# Designing a minibinder for a DUF4030 domain

This site poses two chemical problems at once: a β-strand whose backbone needs hydrogen-bond partners, and an adjoining, largely hydrophobic surface that needs covering. The target is a DUF4030 domain-containing protein from Bacillaceae, possibly one domain of a longer chain. All structures and binding outcomes here are computed, not measured.

Target sequence: MNPDQDQCKKCGAILENFLITKSWKRINCTIQTYKPLSFIISTSILSSDPTAKALGTEIESMIVEFLKSEEISPILDNEPYEIIVNSKDNKKIN

Starting binder: NKLRIREKKGEVIFEADLISARVKEDKKGNITVNINLDDPTPEILLAFMKQFRNFLKDFLQAKSFEEIVKAVAKFMQEMSKIIKELQQ

The 88-residue binder pairs its fourth strand with target residues 25 to 33 and lays its first helix across the hydrophobic surface. Each variant is built on the running best, initially this starting design. Changes always refer to the binder.

## 1. Asp38Ala + Lys57Asp

Asp38, on the pairing strand, forms a salt bridge with target Arg26. Lys57, on the first helix, forms another with target Glu71 and rests against Ile75. With these changes, predicted affinity falls, and the starting design stays.

Ala38 only grazes target Lys25, while Asp57 keeps the Ile75 contact. Losing both bridges and placing an acid near Glu71 probably explains the drop, though the two changes cannot be separated.

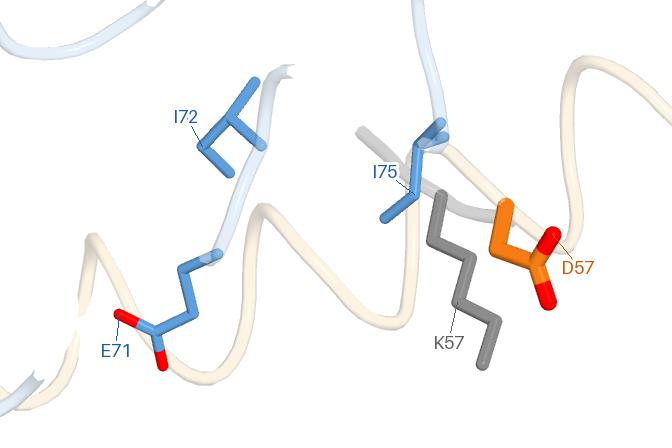
Lys57Asp beside target Glu71, Ile72 and Ile75, with the old side chain in gray, the new one in orange and target residues in blue. These views use one predicted model apiece and draw its polar contacts as dashes; a bond that most other predictions lack is treated as absent in the text.

## 2. Asn36Thr

Asn36, on the pairing strand, lies against target Arg26. Computationally, the binder carrying Asn36Thr binds comparably to the running best, and the change is set aside.

Thr36 keeps that contact and adds a hydrogen bond to target Asn28. Such a bond may gain little because it replaces bonds to water.

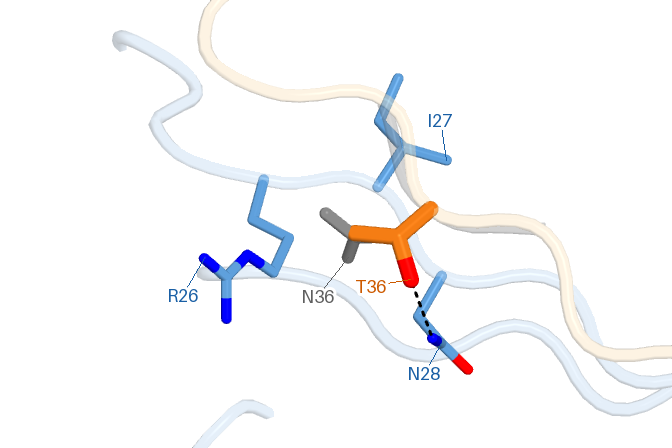
Asn36Thr with target Arg26, Ile27 and Asn28.

## 3. Asn36Tyr + Leu37Ile

Asn36 touches target Arg26, and its neighbor Leu37 meets target Ile27 through both a backbone hydrogen bond and side-chain packing. With this pair, the binder is predicted to grip the target worse, so neither is kept.

Tyr36 lies against target Asn28 instead of Arg26. Ile37 holds the backbone bond but loses the packing, perhaps because it branches closer to the backbone. Either change could be responsible.

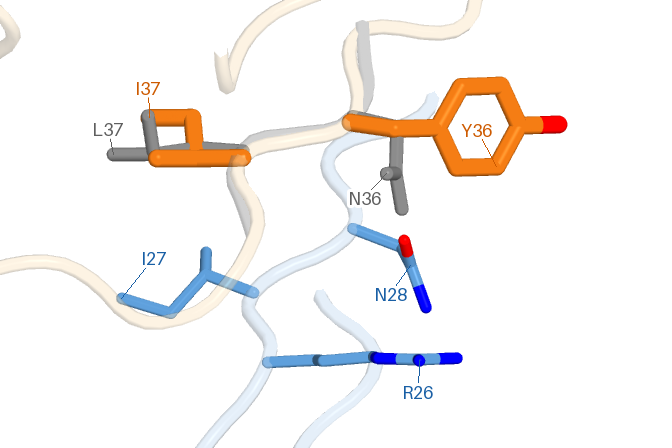
Asn36Tyr + Leu37Ile with target Arg26, Ile27 and Asn28.

## 4. Asn1Gly + Ile35Leu

Asn1, at the binder's N-terminus, has no steady target contact. Ile35, on the pairing strand, makes a backbone hydrogen bond with target Cys29. Once both are replaced, the modelled binder binds about as before, and the running best is unchanged.

Gly1 also lacks steady contact, and Leu35 preserves the backbone bond. Swapping one hydrophobic isomer for another appears tolerable here.

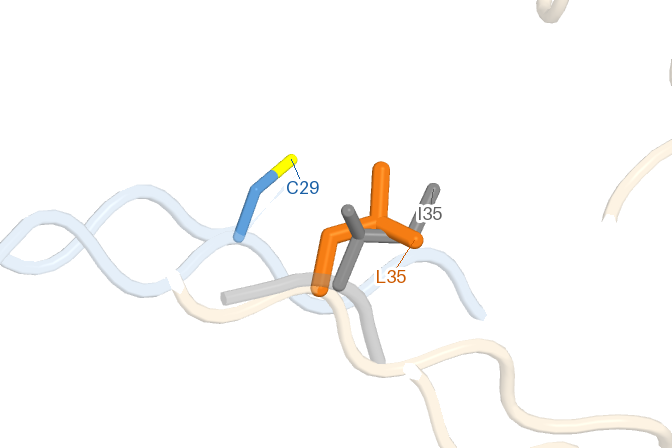
Ile35Leu with target Cys29.

## 5. Asn54Ala + Phe55Tyr

Both positions lie on the first helix, where Asn54 has no lasting target contact and Phe55 brushes target Ile31. Set against the running best, the variant is predicted to bind more weakly and is dropped.

Neither new residue touches the target steadily, and binder Leu60 loses contact with target Ile75. The tyrosine hydroxyl may suit these hydrophobic surroundings poorly, but Ala54 could also contribute.

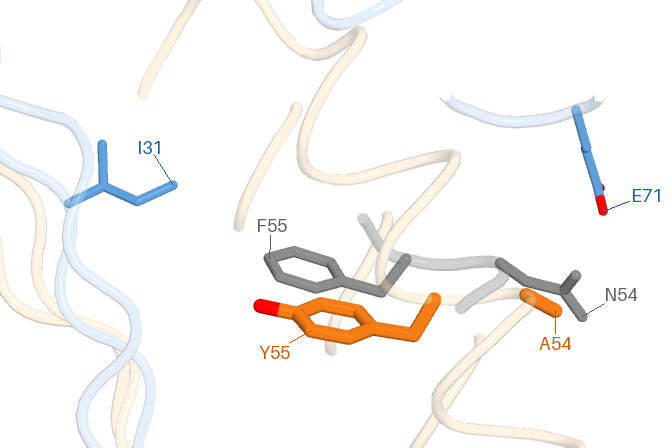
Asn54Ala + Phe55Tyr with target Ile31 and Glu71.

## 6. Asp38Asn + Lys57Gly

Asp38 and Lys57 supply the salt bridges to target Arg26 and Glu71. Under these changes, computed affinity moves downward, and the original residues remain.

Asn38 only skims target Lys25 and Arg26, and Gly57 scarcely reaches target Ile72 and Ile75. Both bridges vanish, as in variant 1, suggesting that at least one matters. Glycine may also destabilize the helix.

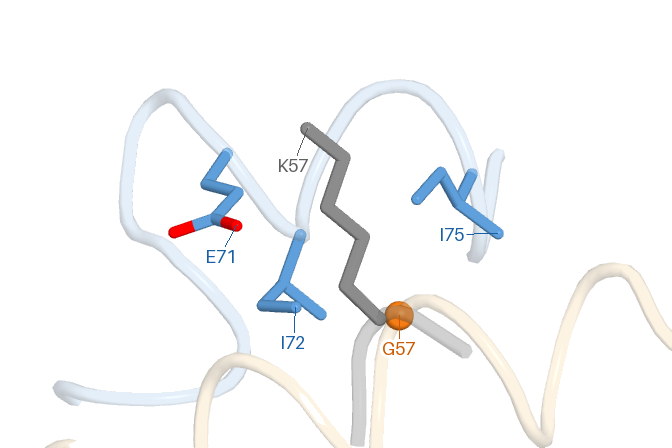
Lys57Gly with target Glu71, Ile72 and Ile75.

## 7. Ile35Val + Asn36Thr

On the pairing strand, Ile35 bonds to the backbone of target Cys29 and Asn36 touches target Arg26. With these two changes, predicted affinity rises, and the variant becomes the running best.

Both contacts persist, and Thr36 hydrogen-bonds to target Asn28. The helix contacts rearrange too: binder Leu56 gains target Ile31 and Phe66, while binder Leu60 eases away from target Ile75 and Leu76. Threonine alone made no clear difference, which points to valine or the combination. Both residues favor strands, and the smaller valine may let the helix settle differently.

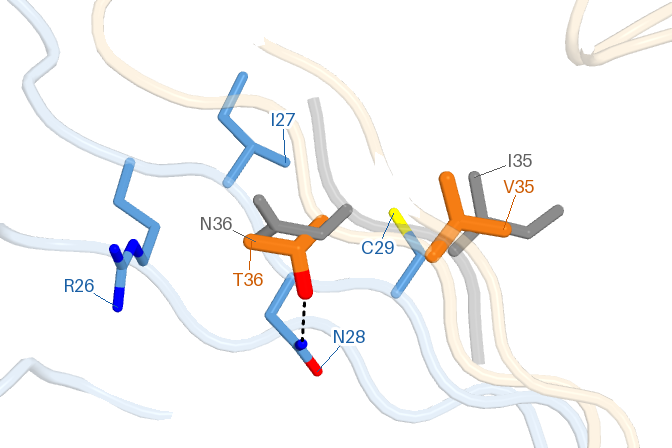
Ile35Val + Asn36Thr with target Arg26, Ile27, Asn28 and Cys29.

## 8. Leu37Tyr

Leu37 lies against target Ile27 and bonds to its backbone. In the computation, Leu37Tyr compares unfavorably with the running best, so leucine stays.

Tyr37 retains the bond but loses the packing, just as isoleucine did. The position seems to prefer leucine's particular shape.

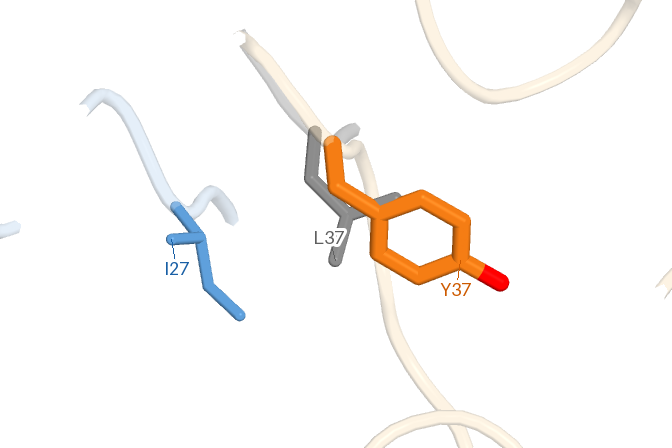
Leu37Tyr with target Ile27.

## 9. Phe55Tyr

Phe55, on the first helix, makes slight contact with target Ile31. With Phe55Tyr alone, the binder is expected to grip the target worse, and the change is discarded.

Tyr55 now packs against Ile31, so the contacts do not explain the loss. Both variants carrying this tyrosine fare worse, possibly because its hydroxyl is costly to shield from water.

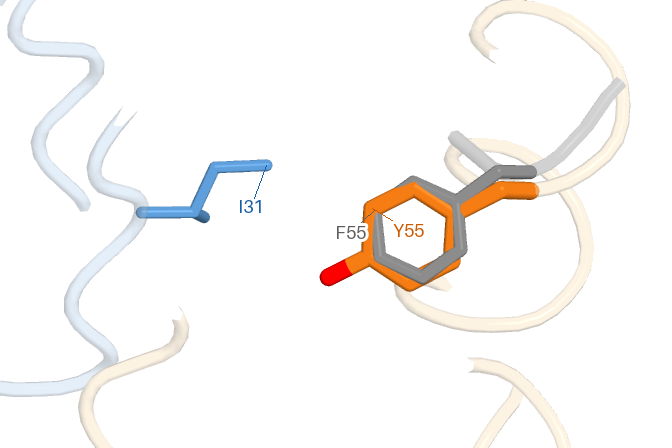
Phe55Tyr with target Ile31.

## 10. Leu37Phe + Phe52Asn

Leu37 meets target Ile27 from the strand, and Phe52 covers target Cys29 and Ile31 from the helix. Once these changes are made, predicted binding is far looser, and the running best stands.

The variant has no reliably modelled binding position, so its contacts cannot be read. A small polar residue at 52 could leave a hydrophobic gap, and a ring at 37 could fit badly. Their separate effects are unknown.

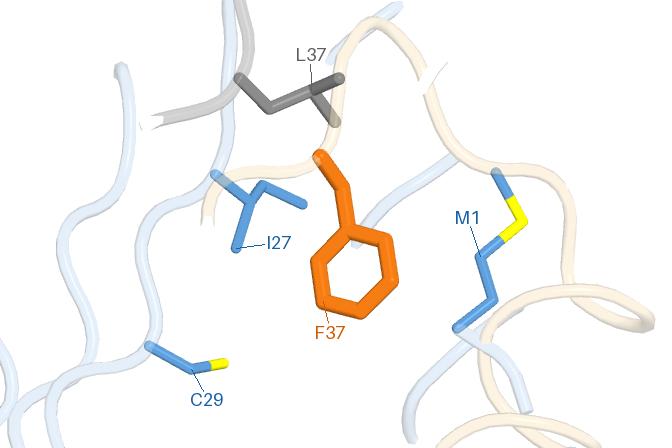
Leu37Phe with target Met1, Ile27 and Cys29.

## 11. Leu56Trp

Leu56, on the first helix, nestles among target Ile31, Phe39 and Phe66. Against the running best, the Leu56Trp variant is predicted to bind far more weakly and is not kept.

Trp56 trades those partners for target Leu37, and the binder shifts on the target. Along the helix, binder Leu45, Met49 and Lys57 each lose a contact. The indole ring is probably too large for the space leucine fills.

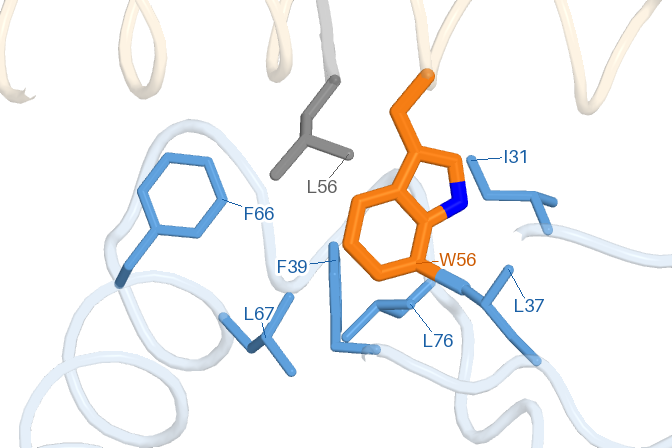
Leu56Trp with target Ile31, Leu37, Phe39, Phe66, Leu67 and Leu76.

## 12. Thr36Asn + Lys84Glu

Thr36 touches target Arg26 and hydrogen-bonds to Asn28. Lys84, on the second helix, has no steady target contact. Under this pair, computed affinity hardly moves, and the running best keeps both residues.

Asn36 now makes the same contacts as threonine, and Glu84 makes no steady ones. This supports the inference that Val35 supplies most of the gain in variant 7.

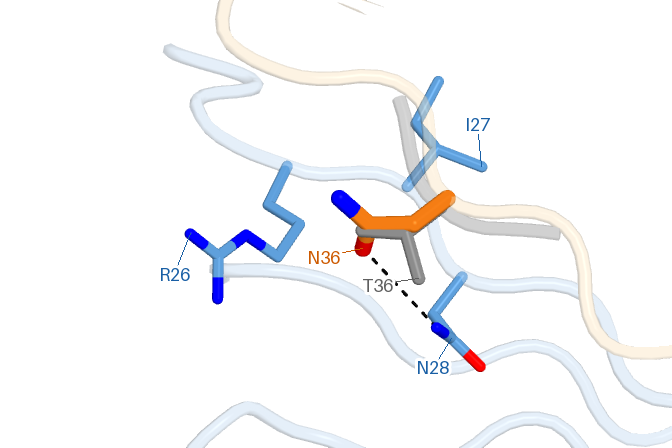
Thr36Asn with target Arg26, Ile27 and Asn28.

## 13. Gln61Met

Gln61, on the first helix, rests against target Ile75. Through Gln61Met, the binder's predicted affinity rises, giving a new running best.

Met61 keeps the same partner, and binder Met49 picks up target Met62. Methionine has roughly glutamine's reach without its polar amide, which likely makes it a better cover for isoleucine.

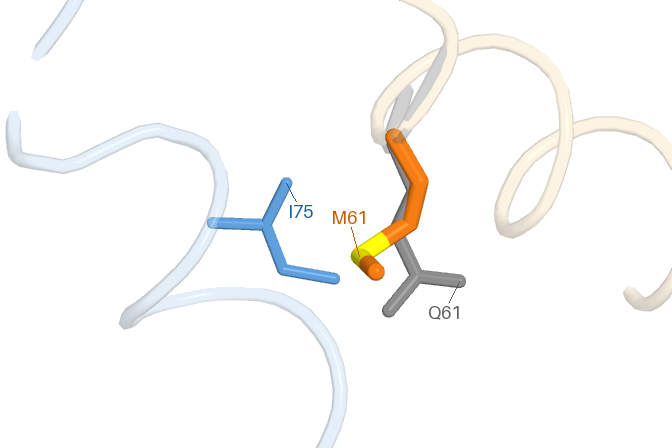
Gln61Met with target Ile75.

## 14. Asn30Tyr + Arg53Phe

Asn30, on the pairing strand, touches target Tyr34, and Arg53, on the first helix, lies against target Phe66. Computationally, the variant compares favorably with the running best, and both changes carry forward.

Tyr30 stays against Tyr34, while Phe53 reaches target Cys8, Met62, Ile63 and Phe66. Binder Pro40 also gains a backbone hydrogen bond to target Trp24. Replacing a charge with a ring in this hydrophobic patch is a plausible cause, but neither change is tested alone.

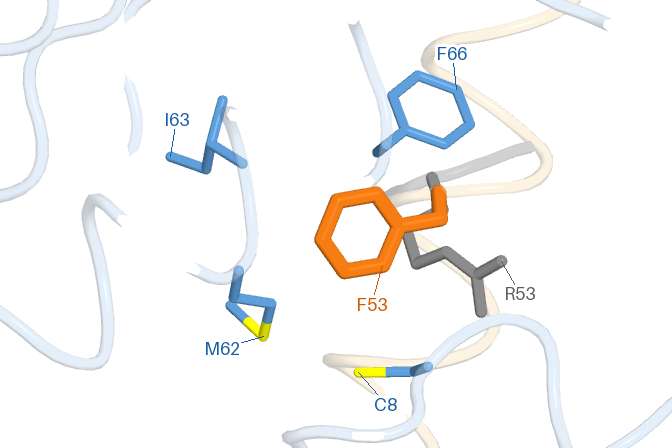
Arg53Phe with target Cys8, Met62, Ile63 and Phe66.

## 15. Leu60Phe

Leu60, on the first helix, only grazes target Leu37, Phe66, Leu67, Ile72, Ile75 and Leu76. With Leu60Phe, the modelled binder grips the target about the same, so leucine remains.

Phe60 packs against all of these and target Phe39. Elsewhere some contacts form and others break, including the bond from binder Pro40 to target Trp24. The fuller pocket may be offset by those losses.

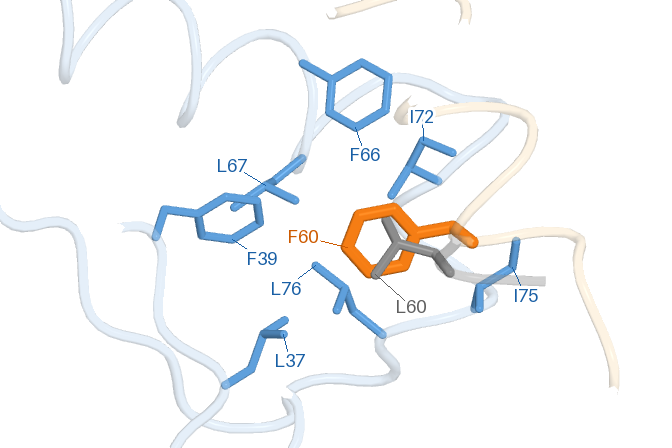
Leu60Phe with target Leu37, Phe39, Phe66, Leu67, Ile72, Ile75 and Leu76.

## 16. Asp39Glu + Leu60Tyr

Asp39, in the loop after the pairing strand, bonds to the backbone of target Lys25. Leu60 sits loosely in its hydrophobic pocket. Once both are changed, the binder is predicted to bind far more loosely, and neither change is kept.

Glu39 keeps the bond and adds packing on Lys25, but binder Pro40 loses target Trp24. Tyr60 merely brushes target Ile31, Leu37 and Ile75. Since phenylalanine is tolerated, the hydroxyl may be at fault, although Glu39 could also disturb the loop.

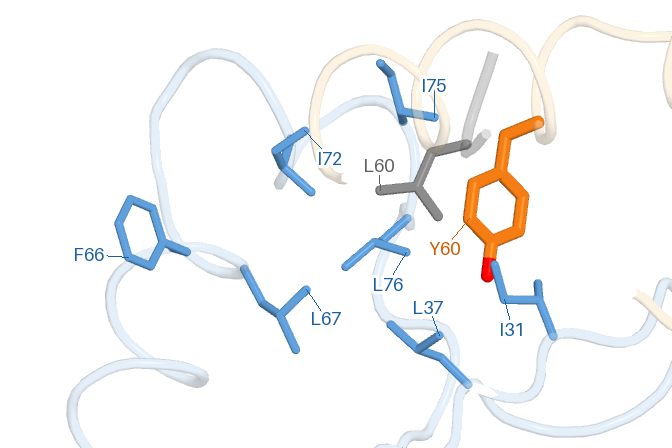
Leu60Tyr with target Ile31, Leu37, Phe66, Leu67, Ile72, Ile75 and Leu76.

## What this target wants from a binder

The overall best is variant 14, carrying Asn30Tyr + Ile35Val + Asn36Thr + Arg53Phe + Gln61Met. It is predicted to bind far better than the starting design, with a confidently modelled interface.

Final binder: NKLRIREKKGEVIFEADLISARVKEDKKGYITVNVTLDDPTPEILLAFMKQFFNFLKDFLMAKSFEEIVKAVAKFMQEMSKIIKELQQ

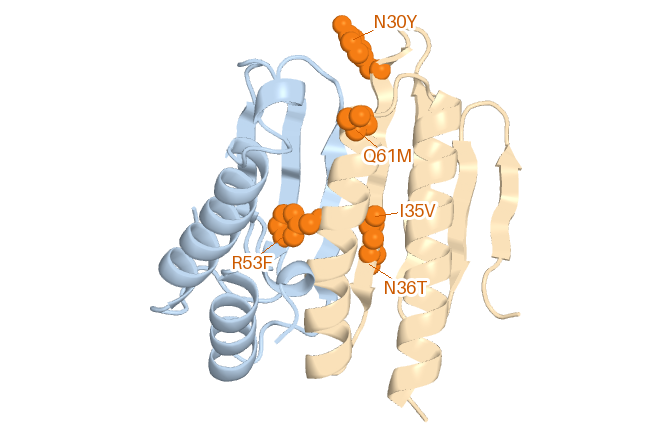
The final complex, with the target in pale blue, the binder in pale orange and side chains that differ from the start as orange spheres.

The predictions favor a strand that pairs with the target through the backbones of binder residues 31, 33, 35, 37 and 39. Valine appears to suit position 35, either threonine or asparagine serves at 36, and leucine is preferred at 37. Asp38 and Lys57 are best kept opposite target Arg26 and Glu71, although they are only tested together.

On the helix, the predictions favor hydrophobic side chains of fitting size: phenylalanine at 52 and 55 against target Ile31, leucine at 56, leucine or phenylalanine at 60, and methionine at 61 against target Ile75. Phe53, in the patch around target Met62 and Phe66, is favored in combination with Tyr30.

The predictions argue against tryptophan at 56, tyrosine at 37 or 55, and removing both salt bridges. Asn52 and Tyr60 are also suspect, though each appears only alongside another change. Extra contacts alone do not reliably improve predicted binding at this site.